# Fitting a helical minibinder to an RNase H family protein

A surface that mixes charged and aromatic side chains poses two problems for a binder. Lysine, arginine and aspartate need polar partners to replace the water they lose, while tryptophan rings offer nonpolar area to groups of the right shape. The site considered here, on an RNase H family protein from Nitrobacteraceae, has both. All structures and outcomes below are computed predictions, and real binding may differ.

Target sequence: MDNWYPEQPPRFVDAGEFEAVIYASDRPENSGAPGHSYAAFAIRRKGSTAYEIAAVGSDGDSEEYRGYAAAAVGAVEALSHKSKIVIRSHHKTIVSVFNDWMPGWKKNGWKRRNKQPIAAVEILQRFDAIVAERNIDVEPFECVAKDDPQFKAVFDRLAQKIDSMAKRDKP

Starting binder: MKNLTREEREKMQKELDPAFDKYDAAAERGDEKAMEKAKAEIRKVIEKFYGPEEVEYYFKGLFYD

Co-folded model of the target and the binder:
């Protein structure tokens, strides 16, 4: 159950400490083909000034946090074994999913106590599997505002990347 | 939204775990009074770390959604 990427995604062959910002489109007019939508992530080594920006494709429905989860998978798929990463998002729900809710869901066999399904559970499981397999140290996700002066430029670049991919898909 | 540190999250989880263990044991034996007491303990842990305004948001995600 792999992410699909419209372009070659970044890959860091050496272990290191990284930081990423994730973003997903919630506007259908930014989709390329019908039933497709994009998310994106920006990733860099801690201490670098420049981000590498990549899109992640989604087929069909954009449920709640599905795009954000796919972008988070993209960020950890870029990493070598024993790397460390902090992932940032403006989306409160995806931050709470990874920080507060997913640990309990894992412990309970990926089920909620009310037996309702977990949205995008297969993507969350993919994230967890990559992190476990590669022994990646994922720091708590950070919720940051879209207009935070420190992050506004990278959020703008992520939005532009998503729009660019949608335009590429149009004839 | 408050960004808890790794240390704060580990501490919160160490406090949550026994409360969930109590809830699960009570549920297995059908003790509804003990189940509600465990839920109250869980709410108090959330309140301690996130504050009173966030309690129901995080409680819902941990139990229902």
């Amino acid at each position: 159950m792999d992410n699909w990427y419209p372009e070659q995604p970044p890959r860091f062959v050496d272990a290191g400490e990284f930081e990423a910002v994730i973003y997903a489109s919630d506007r259908p007019e930014n989709s390329g083909a019908p039933g497709h939508s994009y998310a994106a992530f920006a990733i860099r080594r801690k201490g670098s000034t420049a981000y590498e920006i990549a899109a992640v494709g989604s087929d069909g429905d954009s449920e709640e946090y599905r795009g954000y989860a796919a972008a988070a998978v993209g960020a950890v798929e870029a990493l070598s074994h024993k790397s460390k990463i902090v992932i940032r998002s403006h989306h409160k729900t995806i931050v709470s999913v990874f920080n507060d809710w997913m640990p309990g869901w894992k412990k309970n066999g990926w089920k909620r106590r009310n037996k309702q399904p977990i949205a995008a559970v297969e993507i969350l499981q993919r994230f967890d599997a990559i992190v476990a397999e590669r022994n990646i140290d994922v720091e708590p996700f950070e919720c940051v505002a879209k207009d935070d002066p420190q992050f506004k430029a990278v959020f703008d670049r992520l939005a532009q990347k998503i729009d660019s991919m949608a335009k590429r898909d149009k004839p | 939204m408050k960004n808890l540190t790794r240390e704060e999250r580990e501490k919160m989880q160490k406090e949550l775990d026994p409360a969930f263990d109590k809830y699960d044991a009570a549920a297995e034996r059908g003790d509804e009074k003990a189940m509600e007491k465990a839920k109250a303990e869980i709410r108090k842990v959330i309140e301690k770390f996130y504050g009173p305004e966030e309690v129901e948001y995080y409680f819902k995600g941990l139990f229902y959604d």

The binder has 65 residues and three helices. Its N-terminal loop lies against target Glu142 and Cys143. In helix 1, Arg6, Arg9, Asp17 and Asp24 pair with target Asp137, Asp100, Lys107 and Arg113, respectively. Helix 3 runs past target Lys92, Asp100 and Trp101. Every substitution is in the binder, and each mutant is built from, and compared with, the best design so far.

## 1. N3F and D65M

With N3F and D65M, in the two terminal loops, predicted affinity decreases. Binder Asn3 hydrogen-bonds to the backbone of target Cys143, and Asp65 forms a salt bridge with target Arg112. Nonpolar side chains can reproduce neither interaction, a plausible cost, but the mutant has no reliable docked structure to confirm it. The starting design is kept.

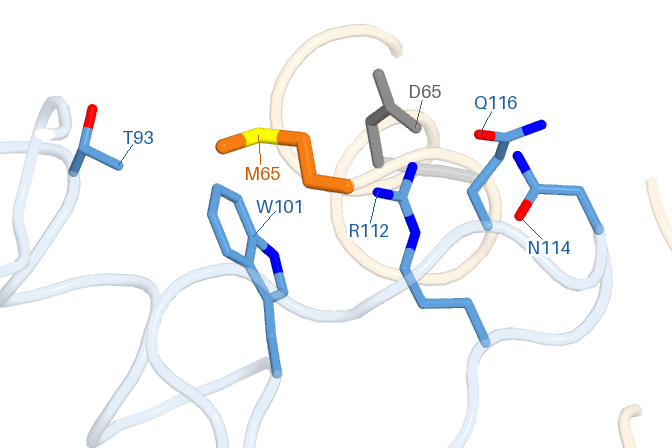
D65M near target Arg112, Asn114 and Gln116, with the old side chain in gray, the new one in orange and target residues in blue. Throughout, dashed lines are the polar contacts of just the one model drawn; the discussion ignores those that don't recur across predictions.

## 2. M1F

M1F leaves predicted affinity about the same. The flexible N-terminal methionine rests against target Lys92, Val95 and Cys143, whereas phenylalanine only grazes Lys92 and Cys143. That packing apparently contributes little, and methionine stays.

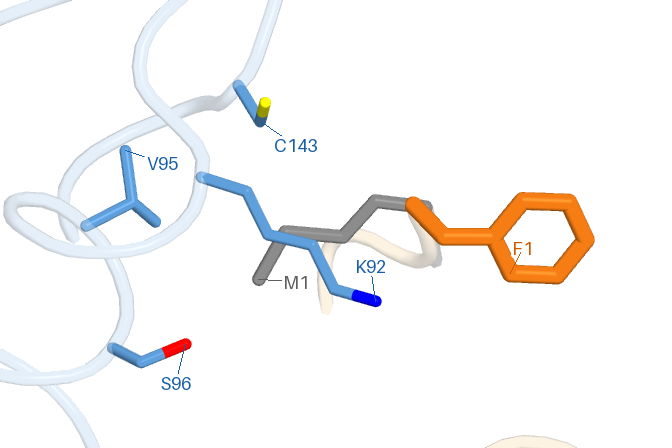
M1F beside target Lys92, Val95 and Cys143.

## 3. N3Y and R9Y

The mutant carrying N3Y and R9Y is predicted to bind far worse and is discarded. Arg9, in binder helix 1, lies across target Asn99 and Pro140 and pairs with Asp100. Tyrosine removes that charge, while the other substitution replaces the amide that bonds to target Cys143. Either could matter, and the mutant's placement is too uncertain to interpret.

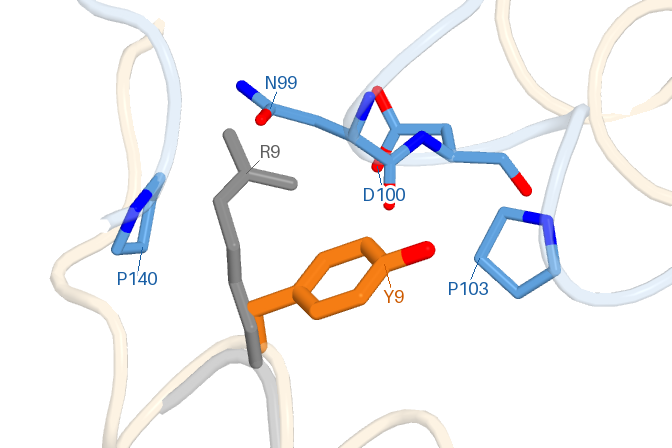
R9Y, overlaid on the earlier design's pose, with target Asn99, Asp100 and Pro140.

## 4. M1Q and R6V

Together, M1Q and R6V are expected to hurt binding. No dependable pose emerges, but valine clearly cannot replace the salt bridge from binder Arg6 to target Asp137. Since position 1 tolerates phenylalanine, Arg6 seems the likelier loss, although glutamine is not tested alone. Neither substitution is kept.

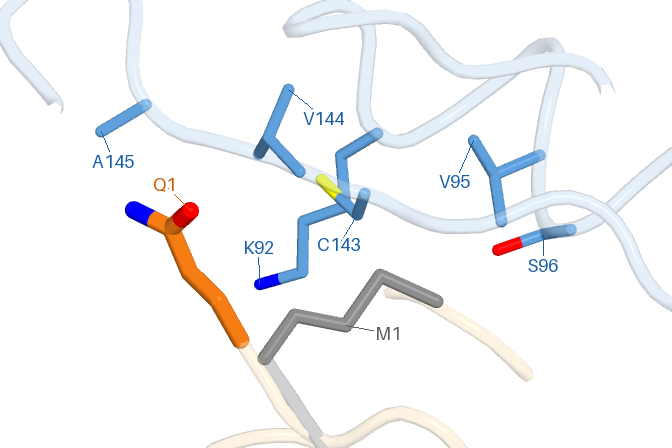
M1Q near target Lys92, Val95 and Cys143.

## 5. Y58L

Y58L, in helix 3, increases predicted affinity. Tyrosine packs against target Asp100; leucine keeps that contact, also reaches Trp101, and gains a backbone-mediated hydrogen bond with it. The smaller, branched side chain probably lets the helix settle against the tryptophan. Binder Met1 loses touch with target Val95 and Cys143, yet this mutant becomes the best design so far.

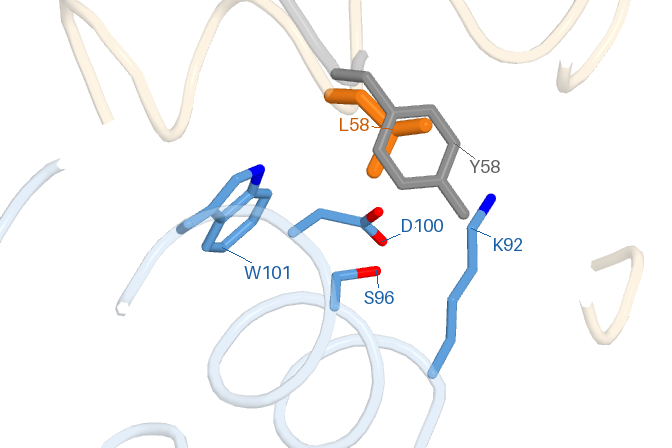
Y58L beside target Asp100 and Trp101.

## 6. N3Q and E54F

Combining N3Q with E54F decreases predicted affinity. Binder Gln3 preserves the hydrogen bond to target Cys143, but Phe54, in helix 3, gives up glutamate's salt bridge with target Lys92 and finds no lasting partner. Binder Tyr57 also shifts its hydrogen bond from target Thr93 to Ser96. The lost charge pair is the most natural explanation, and the mutant is set aside.

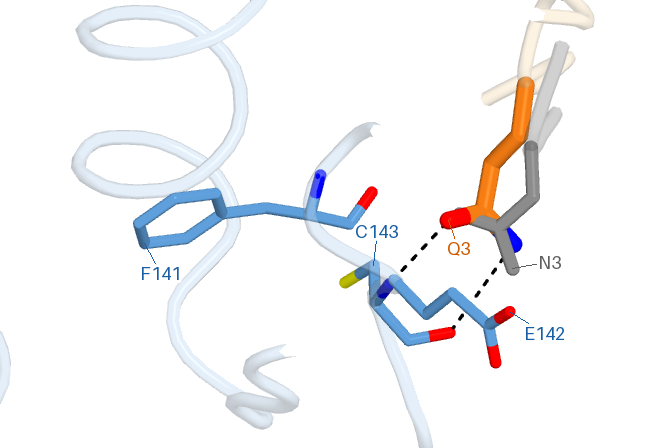
N3Q beside target Phe141, Glu142 and Cys143.

## 7. N3L and F20W

N3L with F20W is predicted to bind much worse, so neither is retained. Leucine resembles asparagine in size but lacks its hydrogen-bonding amide. Phe20, in binder helix 1, packs against target Arg113, where a larger ring may not fit. With no trustworthy model of the complex, both explanations remain conjecture.

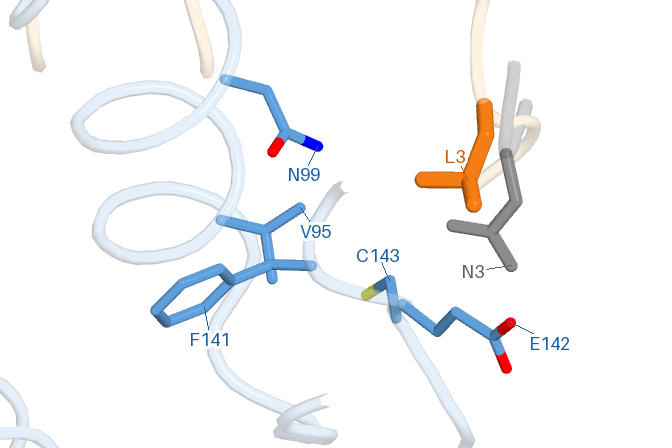
N3L near target Phe141, Glu142 and Cys143.

## 8. M1H

M1H is expected neither to help nor to hurt appreciably. Methionine now touches only target Lys92, and histidine leans on Cys143 instead. Position 1 again looks like a permissive edge of the interface, and methionine remains.

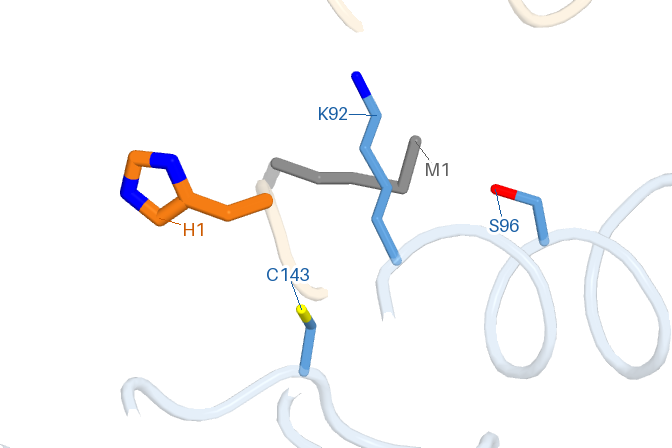
M1H with target Lys92, Ser96 and Cys143.

## 9. G61F and Y64K

Under G61F and Y64K, predicted affinity falls steeply. Binder Gly61, in helix 3, hydrogen-bonds through its backbone to target Trp105, a close approach that a ring could obstruct. In the binder's tail, lysine replaces a tyrosine resting on target Asn114 and brings positive charge near Arg112. The model cannot place this mutant with confidence, so neither cause is established. Both substitutions are dropped.

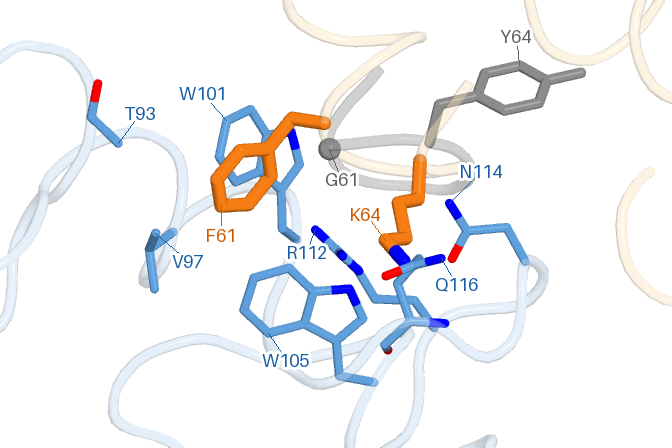
G61F and Y64K, overlaid on the earlier design's pose, with target Trp101, Trp105, Arg112 and Asn114.

## 10. L62F and Y64G

Under L62F and Y64G, predicted affinity increases greatly. Leucine at the end of binder helix 3 contacts target Trp101, and phenylalanine extends that packing to Asp100. Gly64 gives up tyrosine's contact with target Asn114 and merely brushes it and Arg112. The broader ring may cover the tryptophan better, or a more flexible tail may let the helix seat more easily; the paired change cannot distinguish these. Both substitutions enter the best design so far.

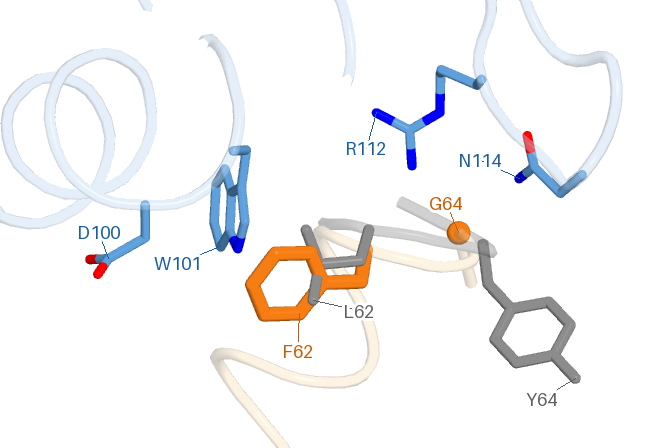
L62F and Y64G with target Asp100, Trp101, Arg112 and Asn114.

## 11. Y50L and G61F

Y50L and G61F together are expected to hurt binding severely. Leucine, in helix 2, loses tyrosine's hydrogen bond to target Asp100. Phe61 packs against target Thr93, Val97, Trp101 and Trp105, which looks attractive in isolation. However, binder Tyr57 leaves Trp101, Leu58 loses its hydrogen bond there, and Asp17 separates from target Lys107. The ring may gain its contacts by displacing the rest of the binder. The mutant is not kept.

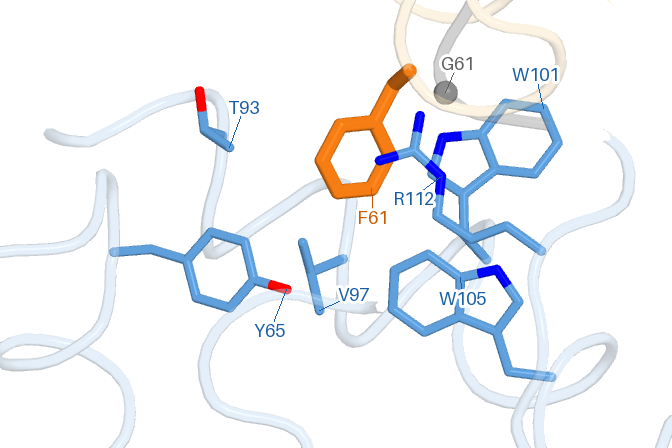
G61F among target Thr93, Val97, Trp101 and Trp105.

## 12. Y50K and F62Y

Predicted affinity is essentially unchanged by Y50K and F62Y, and neither is adopted. Binder Lys50 scarcely reaches target Asp100, despite its complementary charge. Tyr62 keeps the ring's packing and adds a hydrogen bond to the Asp100 backbone. The effects may cancel, or Tyr50 may be dispensable, which would point toward Phe61 as the problem in mutant 11.

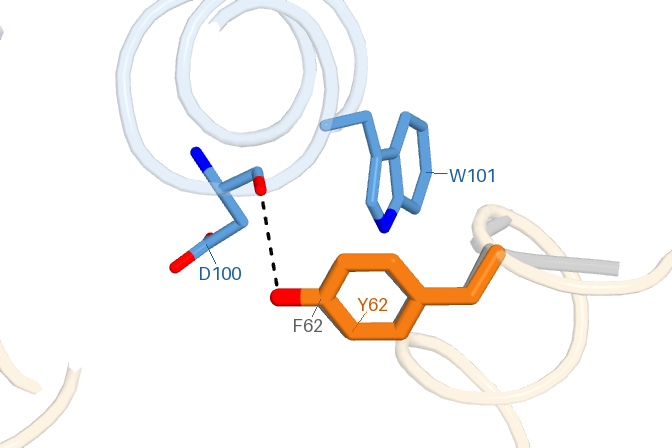
F62Y beside target Asp100 and Trp101.

## 13. N3Q and P18V

The N3Q and P18V mutant is predicted to bind better. Binder Gln3 packs against target Glu142 without asparagine's hydrogen bond to Cys143, and position 18 has no persistent target contact before or after. These local contacts do not explain the gain. Replacing proline may regularize helix 1, where binder Gln13 now hydrogen-bonds to the backbone of target Asp100 and packs on Pro103. Both substitutions are carried forward.

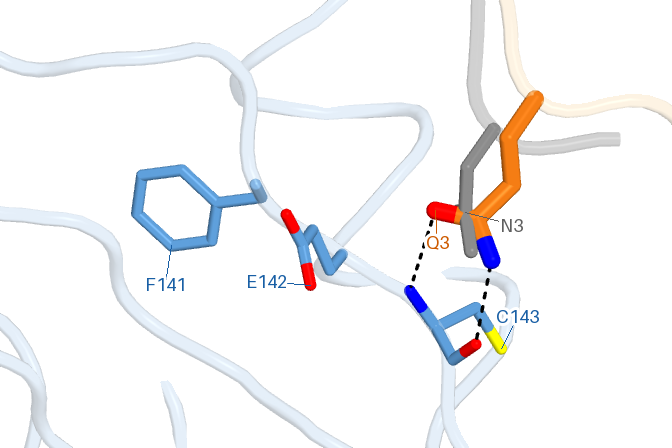
N3Q with target Phe141, Glu142 and Cys143.

## 14. L58M and G61A

L58M with G61A lowers predicted affinity sharply. Binder Met58 still packs against target Asp100 and Trp101 but loses the hydrogen bond to the latter. Ala61 keeps the bond to target Trp105 and adds a methyl group against Trp101, while binder Tyr57 loses its contact with target Lys92 and its bond to Ser96. Even small shape changes seem to disturb helix 3, though either substitution could be responsible. Leucine and glycine stay.

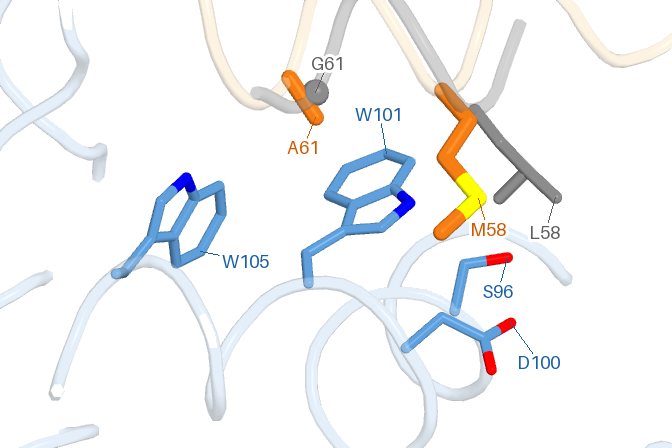
L58M and G61A with target Ser96, Asp100, Trp101 and Trp105.

## 15. M12F and D21K

M12F and D21K, both in helix 1, make little difference to predicted affinity. Phenylalanine packs against target Asp100, which methionine hardly reaches, while lysine forfeits the salt bridge from binder Asp21 to target Lys107. Gain and loss may offset each other, or both may be minor. The best design so far stands.

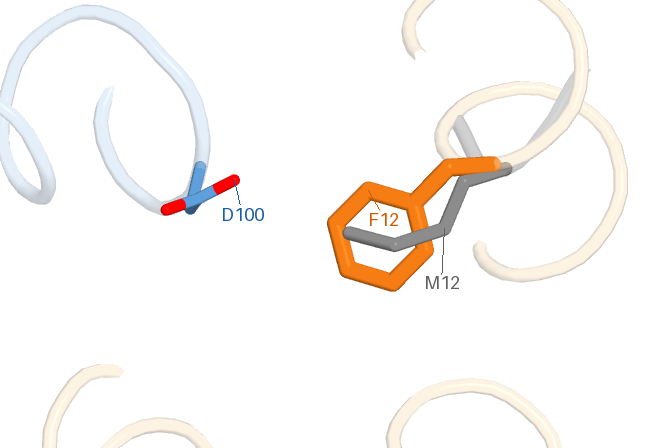
M12F beside target Asp100.

## 16. K11Q and A34G

With K11Q in helix 1 and A34G in helix 2, the binder is predicted to bind about equally well. Neither position holds a stable contact with the target in either form, consistent with the neutral result. They are not carried forward.

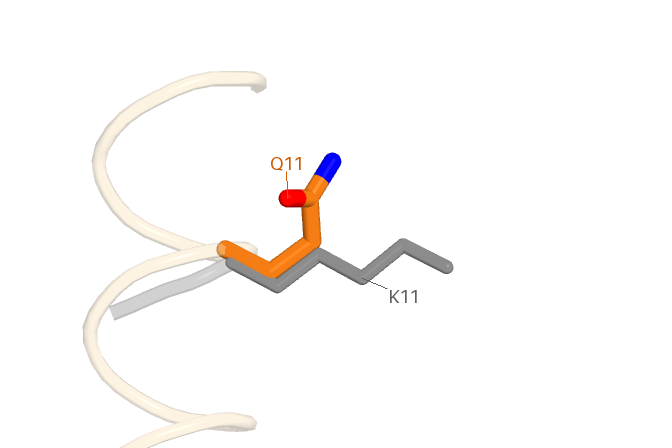
K11Q, with no target residue close enough to draw.

## 17. K44A and E47A

K44A and E47A leave predicted affinity roughly level. These helix 2 positions make no sustained contact with the target, so removing their charges apparently costs the interface nothing. The original residues remain.

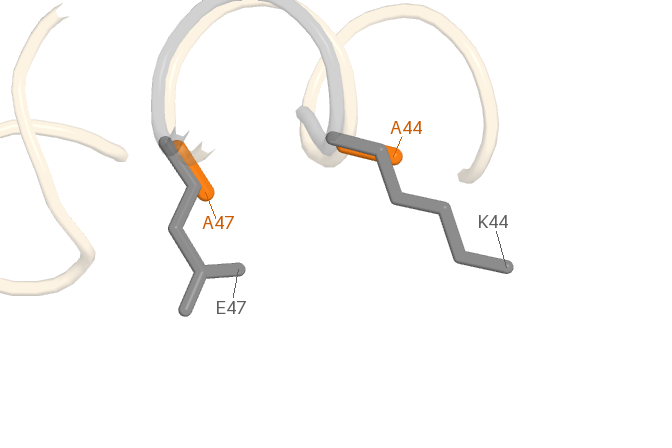
K44A and E47A, with no target residue near enough to show.

## What this target asks of a binder

The best design overall is mutant 13, which combines N3Q, P18V, Y58L, L62F and Y64G. It has a confidently modelled interface and is predicted to bind far better than the starting design.

Final binder: MKQLTREEREKMQKELDVAFDKYDAAAERGDEKAMEKAKAEIRKVIEKFYGPEEVEYLFKGFFGD

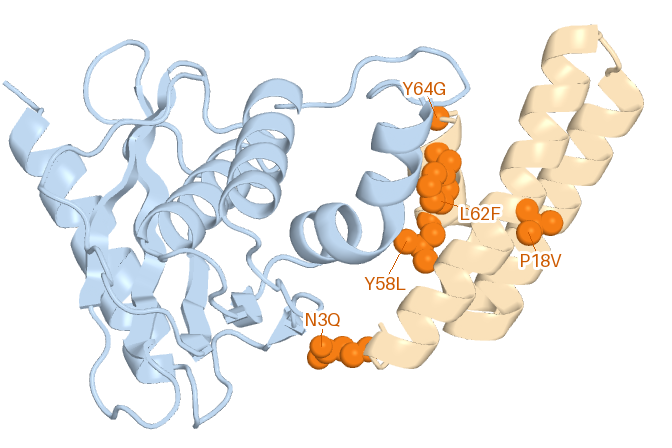
The final complex, with the target in pale blue, the binder in pale orange and side chains that differ from the start as orange spheres.

The predictions favor a closely fitted helix 3 against target Asp100, Trp101 and Trp105. Binder Tyr57, Leu58 and Phe62 cover Trp101, while Gly61 brings the backbone up to Trp105. Leucine at 58 is the only gain traced to a single substitution. Position 62 appears to suit an aromatic ring, and glycine is the safest choice at 61: every mutant with a side chain there is predicted to bind far worse, although each carries a second change.

Around this core, the predictions favor keeping complementary charges: binder Arg6 opposite target Asp137, Glu54 opposite Lys92, Asp17 opposite Lys107 and Asp24 opposite Arg113. Binder Phe20, Tyr23 and Phe63 also pack around that arginine, and Arg9 lies across target Asn99 and Pro140. An amide at binder position 3, valine in place of Pro18 and glycine at 64 accompany the predicted gains, while positions 1, 11, 34, 44 and 47 appear tolerant.

The changes to avoid, on these predictions, are trading the charges of binder Arg6, Arg9 or Glu54 for hydrophobic bulk, placing large hydrophobic groups at position 3, and crowding the target's tryptophans from position 61.